# Shaping a minibinder against a putative pterin-4-alpha-carbinolamine dehydratase

The surface covered by the binder was mostly helical, with hydrophobic side chains lying among charged and polar ones. It belonged to the putative pterin-4-alpha-carbinolamine dehydratase of Rhodopseudomonas palustris.

Target sequence: MVERLTGRERQQALQSIAGWREVEGRDAIARSFVFTDFNEAFGFMTRVALVAEKADHHPEWRNVYKTVEVVLTTHDAGGVTRRDIDLAAAMNAIAGQFGVA

Starting minibinder, 78 residues: SMEEKLYKELKKIVNQLIEVGFELADKKDYGRAALIVATIIAGKKIFSDYLKGKATSEDVKKMIEGLKEFHEVMKKLV

This is the structural model for those sequences.
Amino acid sequence: MVERLTGRERQQALQSIAGWREVEGRDAIARSFVFTDFNEAFGFMTRVALVAEKADHHPEWRNVYKTVEVVLTTHDAGGVTRRDIDLAAAMNAIAGQFGVA
Amino acid sequence: SMEEKLYKELKKIVNQLIEVGFELADKKDYGRAALIVATIIAGKKIFSDYLKGKATSEDVKKMIEGLKEFHEVMKKLV
């Protein structure tokens, strides 16, 4: 089981994933991704789904047209773990392939 | 154990399917890439049921063979 990140380790991990912010009132991180159209938003979600399934760690997310809103947390750990940071980094990398920084 | 053996087989074929999924996504075939993800989820549900006593080891073996056949079909599309 992976443990919740705290202290300096947590702050350093958050600095490594640009564009993600802590959620108020919950030990979780969030980011919105805006794409050119639905096709690219769905392509992003599809590629992320493959990554998530391989890692056995899945986001809380919703999609409206070209926007994908994502929340990451590890329920079993009660908060943000390394698994959330790794998936966030992967999402940033995939979004970059679609021209989204 | 039988459980460990079946899990290793499942993991192997799931990883192979994920690789085909990435190839399909690279070609922007998001429909078939999404189909791979859905098929993996369904297969993993059968294994989960087996661990809970709701499915048999034979059910898992049939599922794994089905995943292998699906992989062969999808692999030809890339």

All structures and effects on binding were computational judgments of a predicted interface, not measurements. The starting design could not be placed reliably on the target. Each candidate added one binder mutation to the best design so far, and only improvements were carried forward.

## 1. Ile40 to Val

The binder bearing Ile40 to Val was predicted to engage the target about as tightly as the starting design. Trimming this second-helix side chain left the binder's placement uncertain.

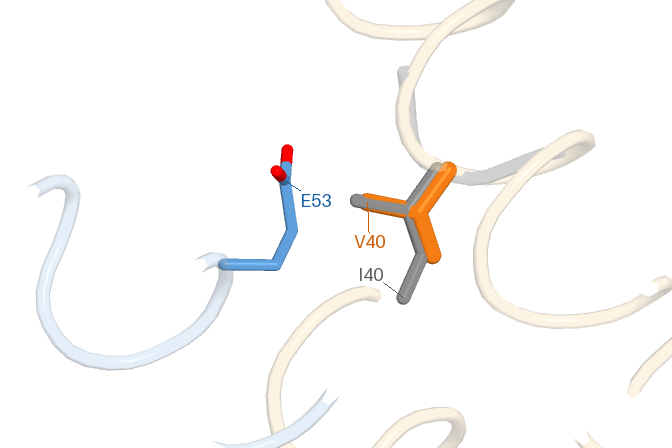
Ile40 to Val near target Glu53, with the old side chain gray, the new one orange and the target blue. The close-ups each come from a single predicted structure, whose polar contacts are dashed; the text follows the consensus of the predictions, so the two can differ.

## 2. Ile41 to Arg

With Ile41 to Arg, predicted binding improved greatly. The binder now took a definite position, with Arg41 on its second helix lying against target Glu53, forming a salt bridge to it and hydrogen bonding to target His58. These polar bonds, impossible for an isoleucine side chain, probably anchored the helix. The mutation was kept.

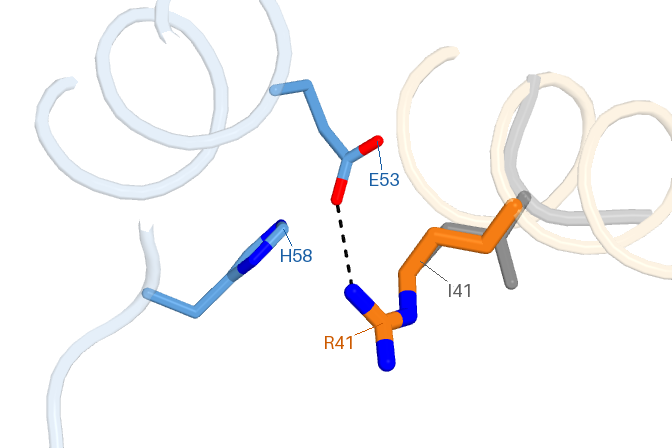
Ile41 to Arg with target Glu53 and His58.

## 3. Ile40 to Val alongside Arg41

For Ile40 to Val in this new background, computed binding strength stayed about the same. Valine rested against target Glu53, which isoleucine had only grazed, and binder Ile18 and Lys44 gained packing. However, binder Arg41 lost its hold on target Glu53 and His58, so gains and losses may have cancelled.

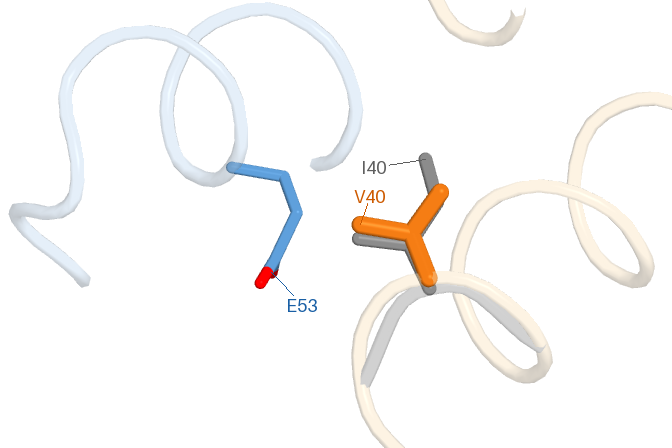
Ile40 to Val beside target Glu53.

## 4. Lys44 to Arg

The candidate carrying Lys44 to Arg was predicted to bind far less tightly than the best design so far. From the second helix, lysine had formed salt bridges with target Glu53 and Asp56. Arginine kept the Glu53 bridge and a hydrogen bond to that residue's backbone but lost Asp56, while binder Ile18 left target Glu53. The broader charged group perhaps fitted this acidic spot poorly.

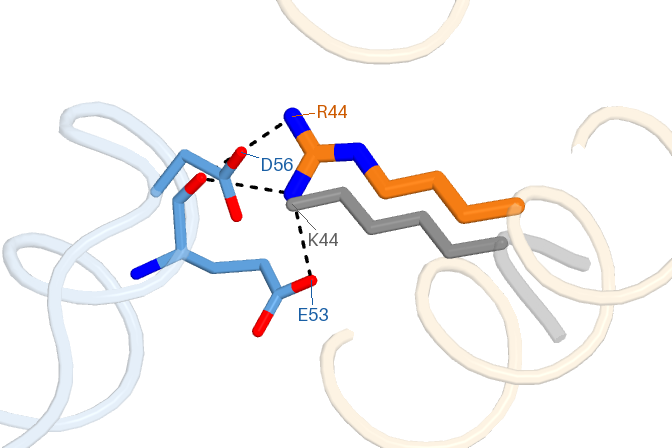
Lys44 to Arg with target Glu53 and Asp56.

## 5. Asp26 to Gln

With Asp26 to Gln, modelled binding worsened. This first-helix position traded a salt bridge with target Arg47 for a hydrogen bond. Extra packing by binder Tyr30 and Lys44 apparently could not replace the attraction between opposite charges.

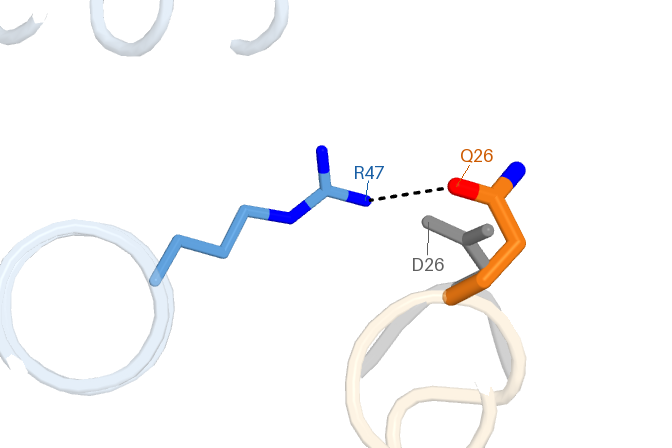
Asp26 to Gln beside target Arg47.

## 6. Tyr30 to Gln

For the Tyr30 to Gln variant, predicted binding strength shrank. Glutamine, early in the second helix, still lay against target Phe42 and Gly43 and added a hydrogen bond to target Asn39. Yet binder Asp26 lost its salt bridge to target Arg47, and binder Arg41 its bond to target His58. The ring may have helped seat the whole binder.

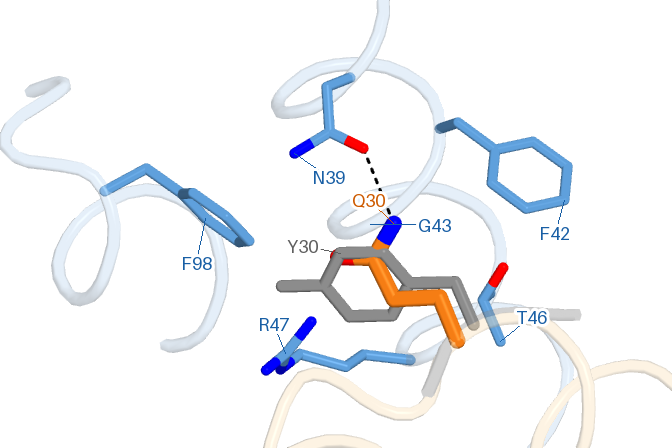
Tyr30 to Gln among target residues including Asn39, Phe42 and Gly43.

## 7. Phe22 to Leu

The binder bearing Phe22 to Leu was expected to hold the target less tightly than the best design so far. On the first helix, phenylalanine had covered target Leu50 and Val51. Leucine gave up Val51 for packing and a backbone hydrogen bond with target Arg47. Binder Lys28 gained a salt bridge to target Glu40, but binder Lys44 lost its bridge to target Asp56, possibly a poor exchange.

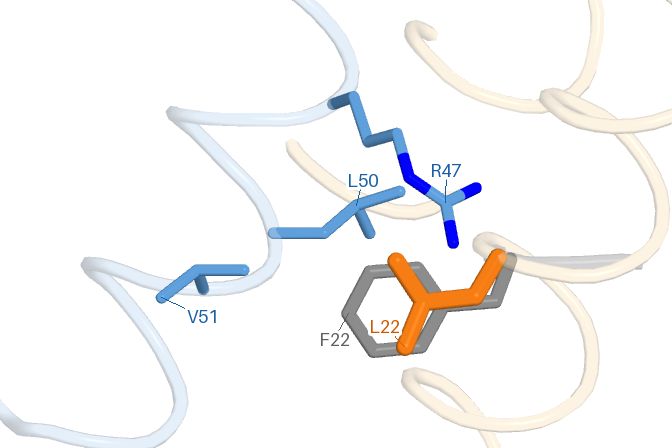
Phe22 to Leu with target Arg47, Leu50 and Val51.

## 8. Phe22 to Val

With Phe22 to Val, computed binding held roughly steady. Valine merely brushed target Leu50 and no longer reached target Val51, so losing Val51 alone was unlikely to explain leucine's result. The contacts did not reveal why so little packing sufficed.

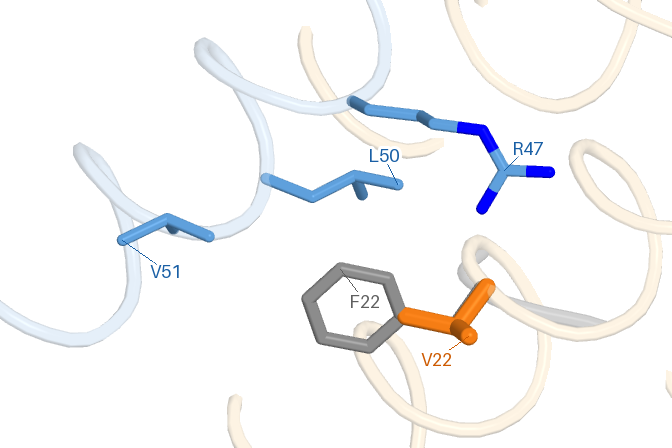
Phe22 to Val with target Arg47, Leu50 and Val51.

## 9. Arg41 to Glu

For the Arg41 to Glu variant, predicted affinity fell. Glutamate preserved the packing against target Glu53 and the hydrogen bond to target His58, but replaced the salt bridge with neighbouring negative charges. Repulsion probably outweighed new packing by binder Tyr30 and Val37.

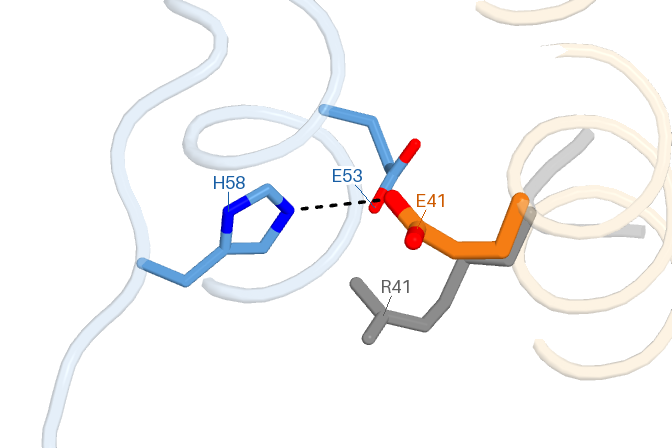
Arg41 to Glu with target Glu53 and His58.

## 10. Glu3 to Met

The candidate carrying Glu3 to Met was predicted to bind about as tightly as the best design so far. Neither residue, at the start of the first helix, made lasting contact with the target. Added packing by binder Tyr30 and Ala34 brought no evident benefit.

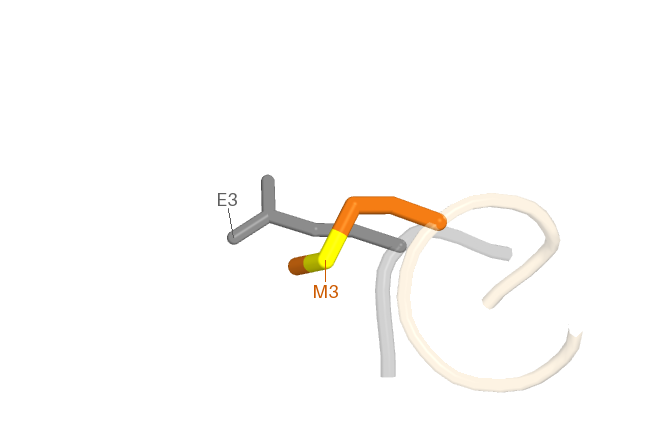
Glu3 to Met, with no target residue close enough to draw.

## 11. Thr39 to Ile

With Thr39 to Ile, modelled binding was essentially unchanged. Although binder Ala34 gained contact with target Phe42, neither side chain at this second-helix position steadily touched the target, so the added hydrophobic surface presumably found no partner there.

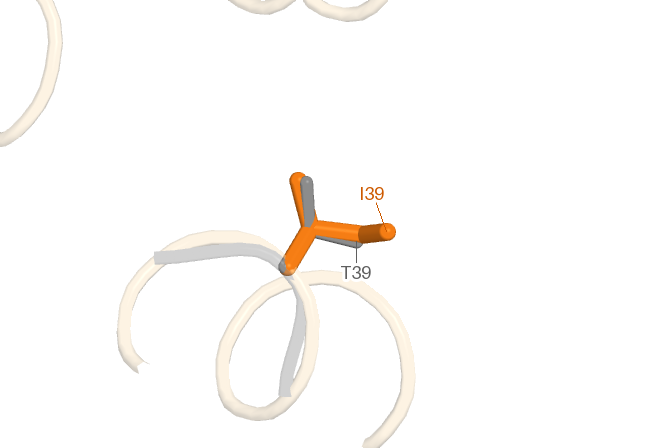
Thr39 to Ile, with no target residue near enough to show.

## 12. Ile40 to Lys

For the Ile40 to Lys variant, computed binding strength dropped sharply. Isoleucine had only skimmed target Glu53, and lysine offered a complementary charge, yet the binder could no longer be placed reliably. Crowding another positive charge near binder Arg41 and Lys44 was one possible cause, but no contacts remained to test it.

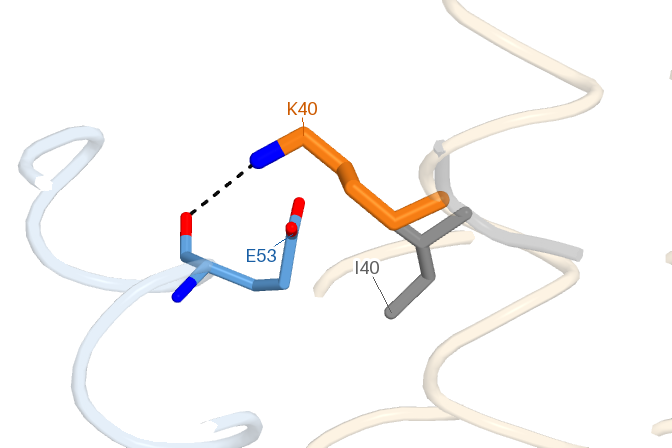
Ile40 to Lys near target Glu53.

## 13. Val37 to Phe

The binder bearing Val37 to Phe was predicted to engage far less tightly than the best design so far. Valine, on the second helix, had nestled against target Ala49 and Leu50. Phenylalanine exchanged Leu50 for target Glu53, and binder Arg41 lost its contacts with target Glu53 and His58. The bulky ring probably displaced that anchor.

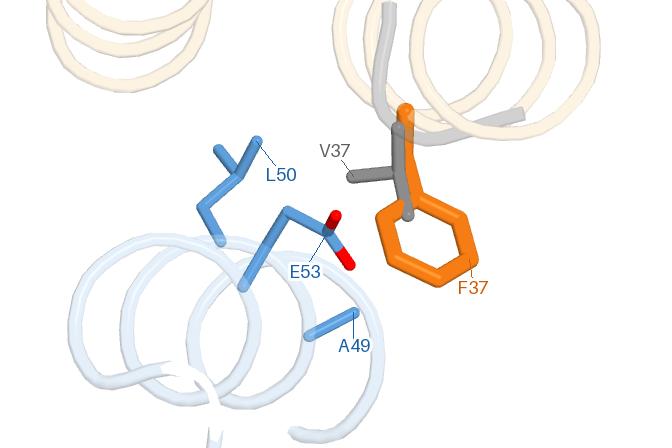
Val37 to Phe with target Ala49, Leu50 and Glu53.

## 14. Phe22 to Tyr

With Phe22 to Tyr, predicted binding improved, and the mutation was kept. The ring stayed on target Leu50 but traded target Val51 for Arg47. Binder Lys28 gained a salt bridge to target Glu40, while binder Arg41 lost its bond to target His58. Leucine had made similar gains, so these alone did not explain the result. An aromatic ring with a polar tip may better suit the neighbouring arginine.

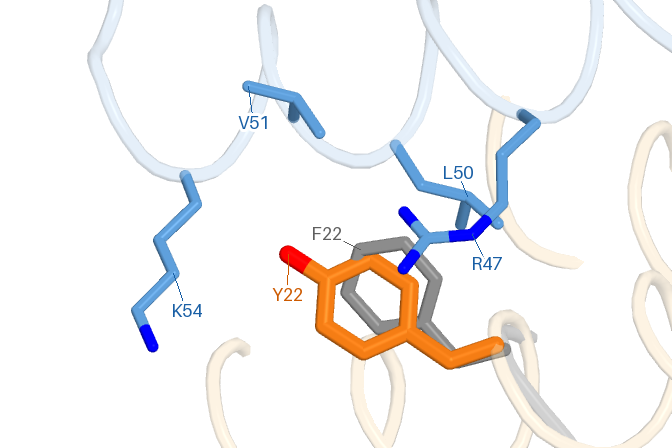
Phe22 to Tyr with target Arg47, Leu50, Val51 and Lys54.

## 15. Ile18 to Gln

For the Ile18 to Gln variant, expected binding strength fell steeply. Isoleucine, on the first helix, had leaned on target Glu53 and Lys54, whereas glutamine left the binder without a dependable placement. Those charged residues have nonpolar stems, which likely favored a hydrophobic partner.

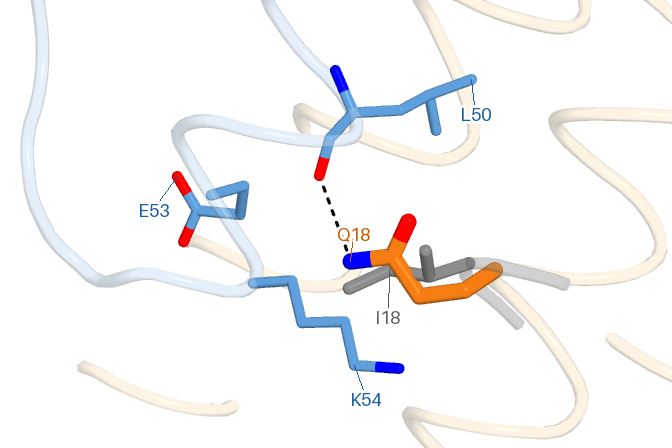
Ile18 to Gln with target Leu50, Glu53 and Lys54.

## 16. Ile36 to Leu

The candidate carrying Ile36 to Leu was predicted to bind about as tightly as the best design so far. This second-helix position lost a glancing contact with target Leu50, and binder Arg41 regained its bond to target His58. Neither interaction appeared decisive.

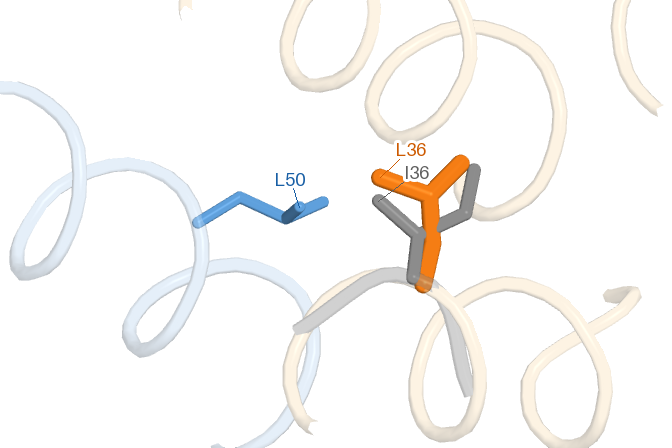
Ile36 to Leu near target Leu50.

## 17. Ala25 to Trp

With Ala25 to Trp, computed binding improved greatly, and the mutation was kept. Alanine, on the first helix, had scarcely reached target Arg47. Tryptophan spread across target Gly43, Thr46, Arg47, Ile94, Gln97 and Phe98 and hydrogen bonded to the Gly43 backbone. Binder Ile18 also gained contact with target Leu50. Filling this unused space probably outweighed the lost salt bridge between binder Lys28 and target Glu40.

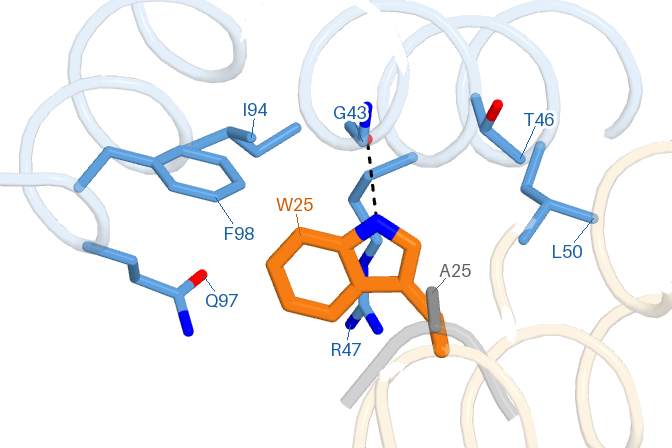
Ala25 to Trp among target residues including Gly43, Arg47, Ile94 and Phe98.

## What this target wants from a binder

The best design overall combined Ile41 to Arg, Phe22 to Tyr and Ala25 to Trp. It had a confidently modelled interface and far better predicted binding than the start.

Final sequence: SMEEKLYKELKKIVNQLIEVGYELWDKKDYGRAALIVATIRAGKKIFSDYLKGKATSEDVKKMIEGLKEFHEVMKKLV

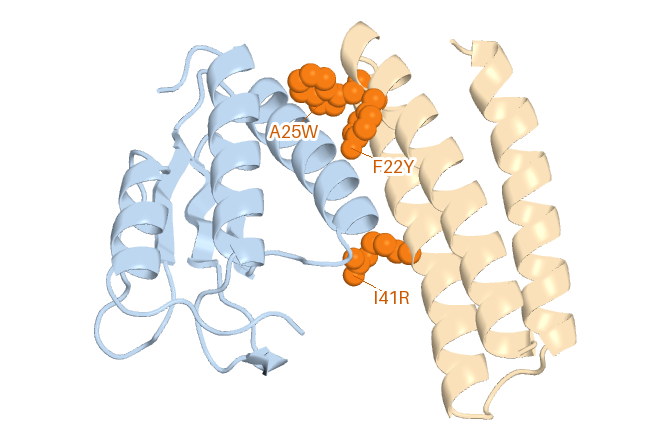
The final complex, with the target pale blue, the binder pale orange and the mutated side chains as orange spheres.

On the binder's first helix, the predictions favored a large aromatic Trp25 reaching from target Gly43 to Phe98, and Tyr22 against target Arg47 and Leu50. They also favored hydrophobic Ile18 beside target Glu53 and Lys54, and acidic Asp26 opposite target Arg47. Binder Glu19 paired with target Lys54 but was never varied.

On the second helix, they favored aromatic Tyr30 over target Phe42 and Gly43, compact Val37 against target Ala49 and Leu50, and positive Arg41 and Lys44 around target Glu53.

Within the binder, the predictions argued against glutamine at positions 18, 26 and 30, leucine at 22, a bulky ring at 37, lysine at 40, a negative charge at 41, and even the seemingly conservative arginine at 44. Mutations at binder positions 3, 36 and 39, which had little or no target contact, made little predicted difference.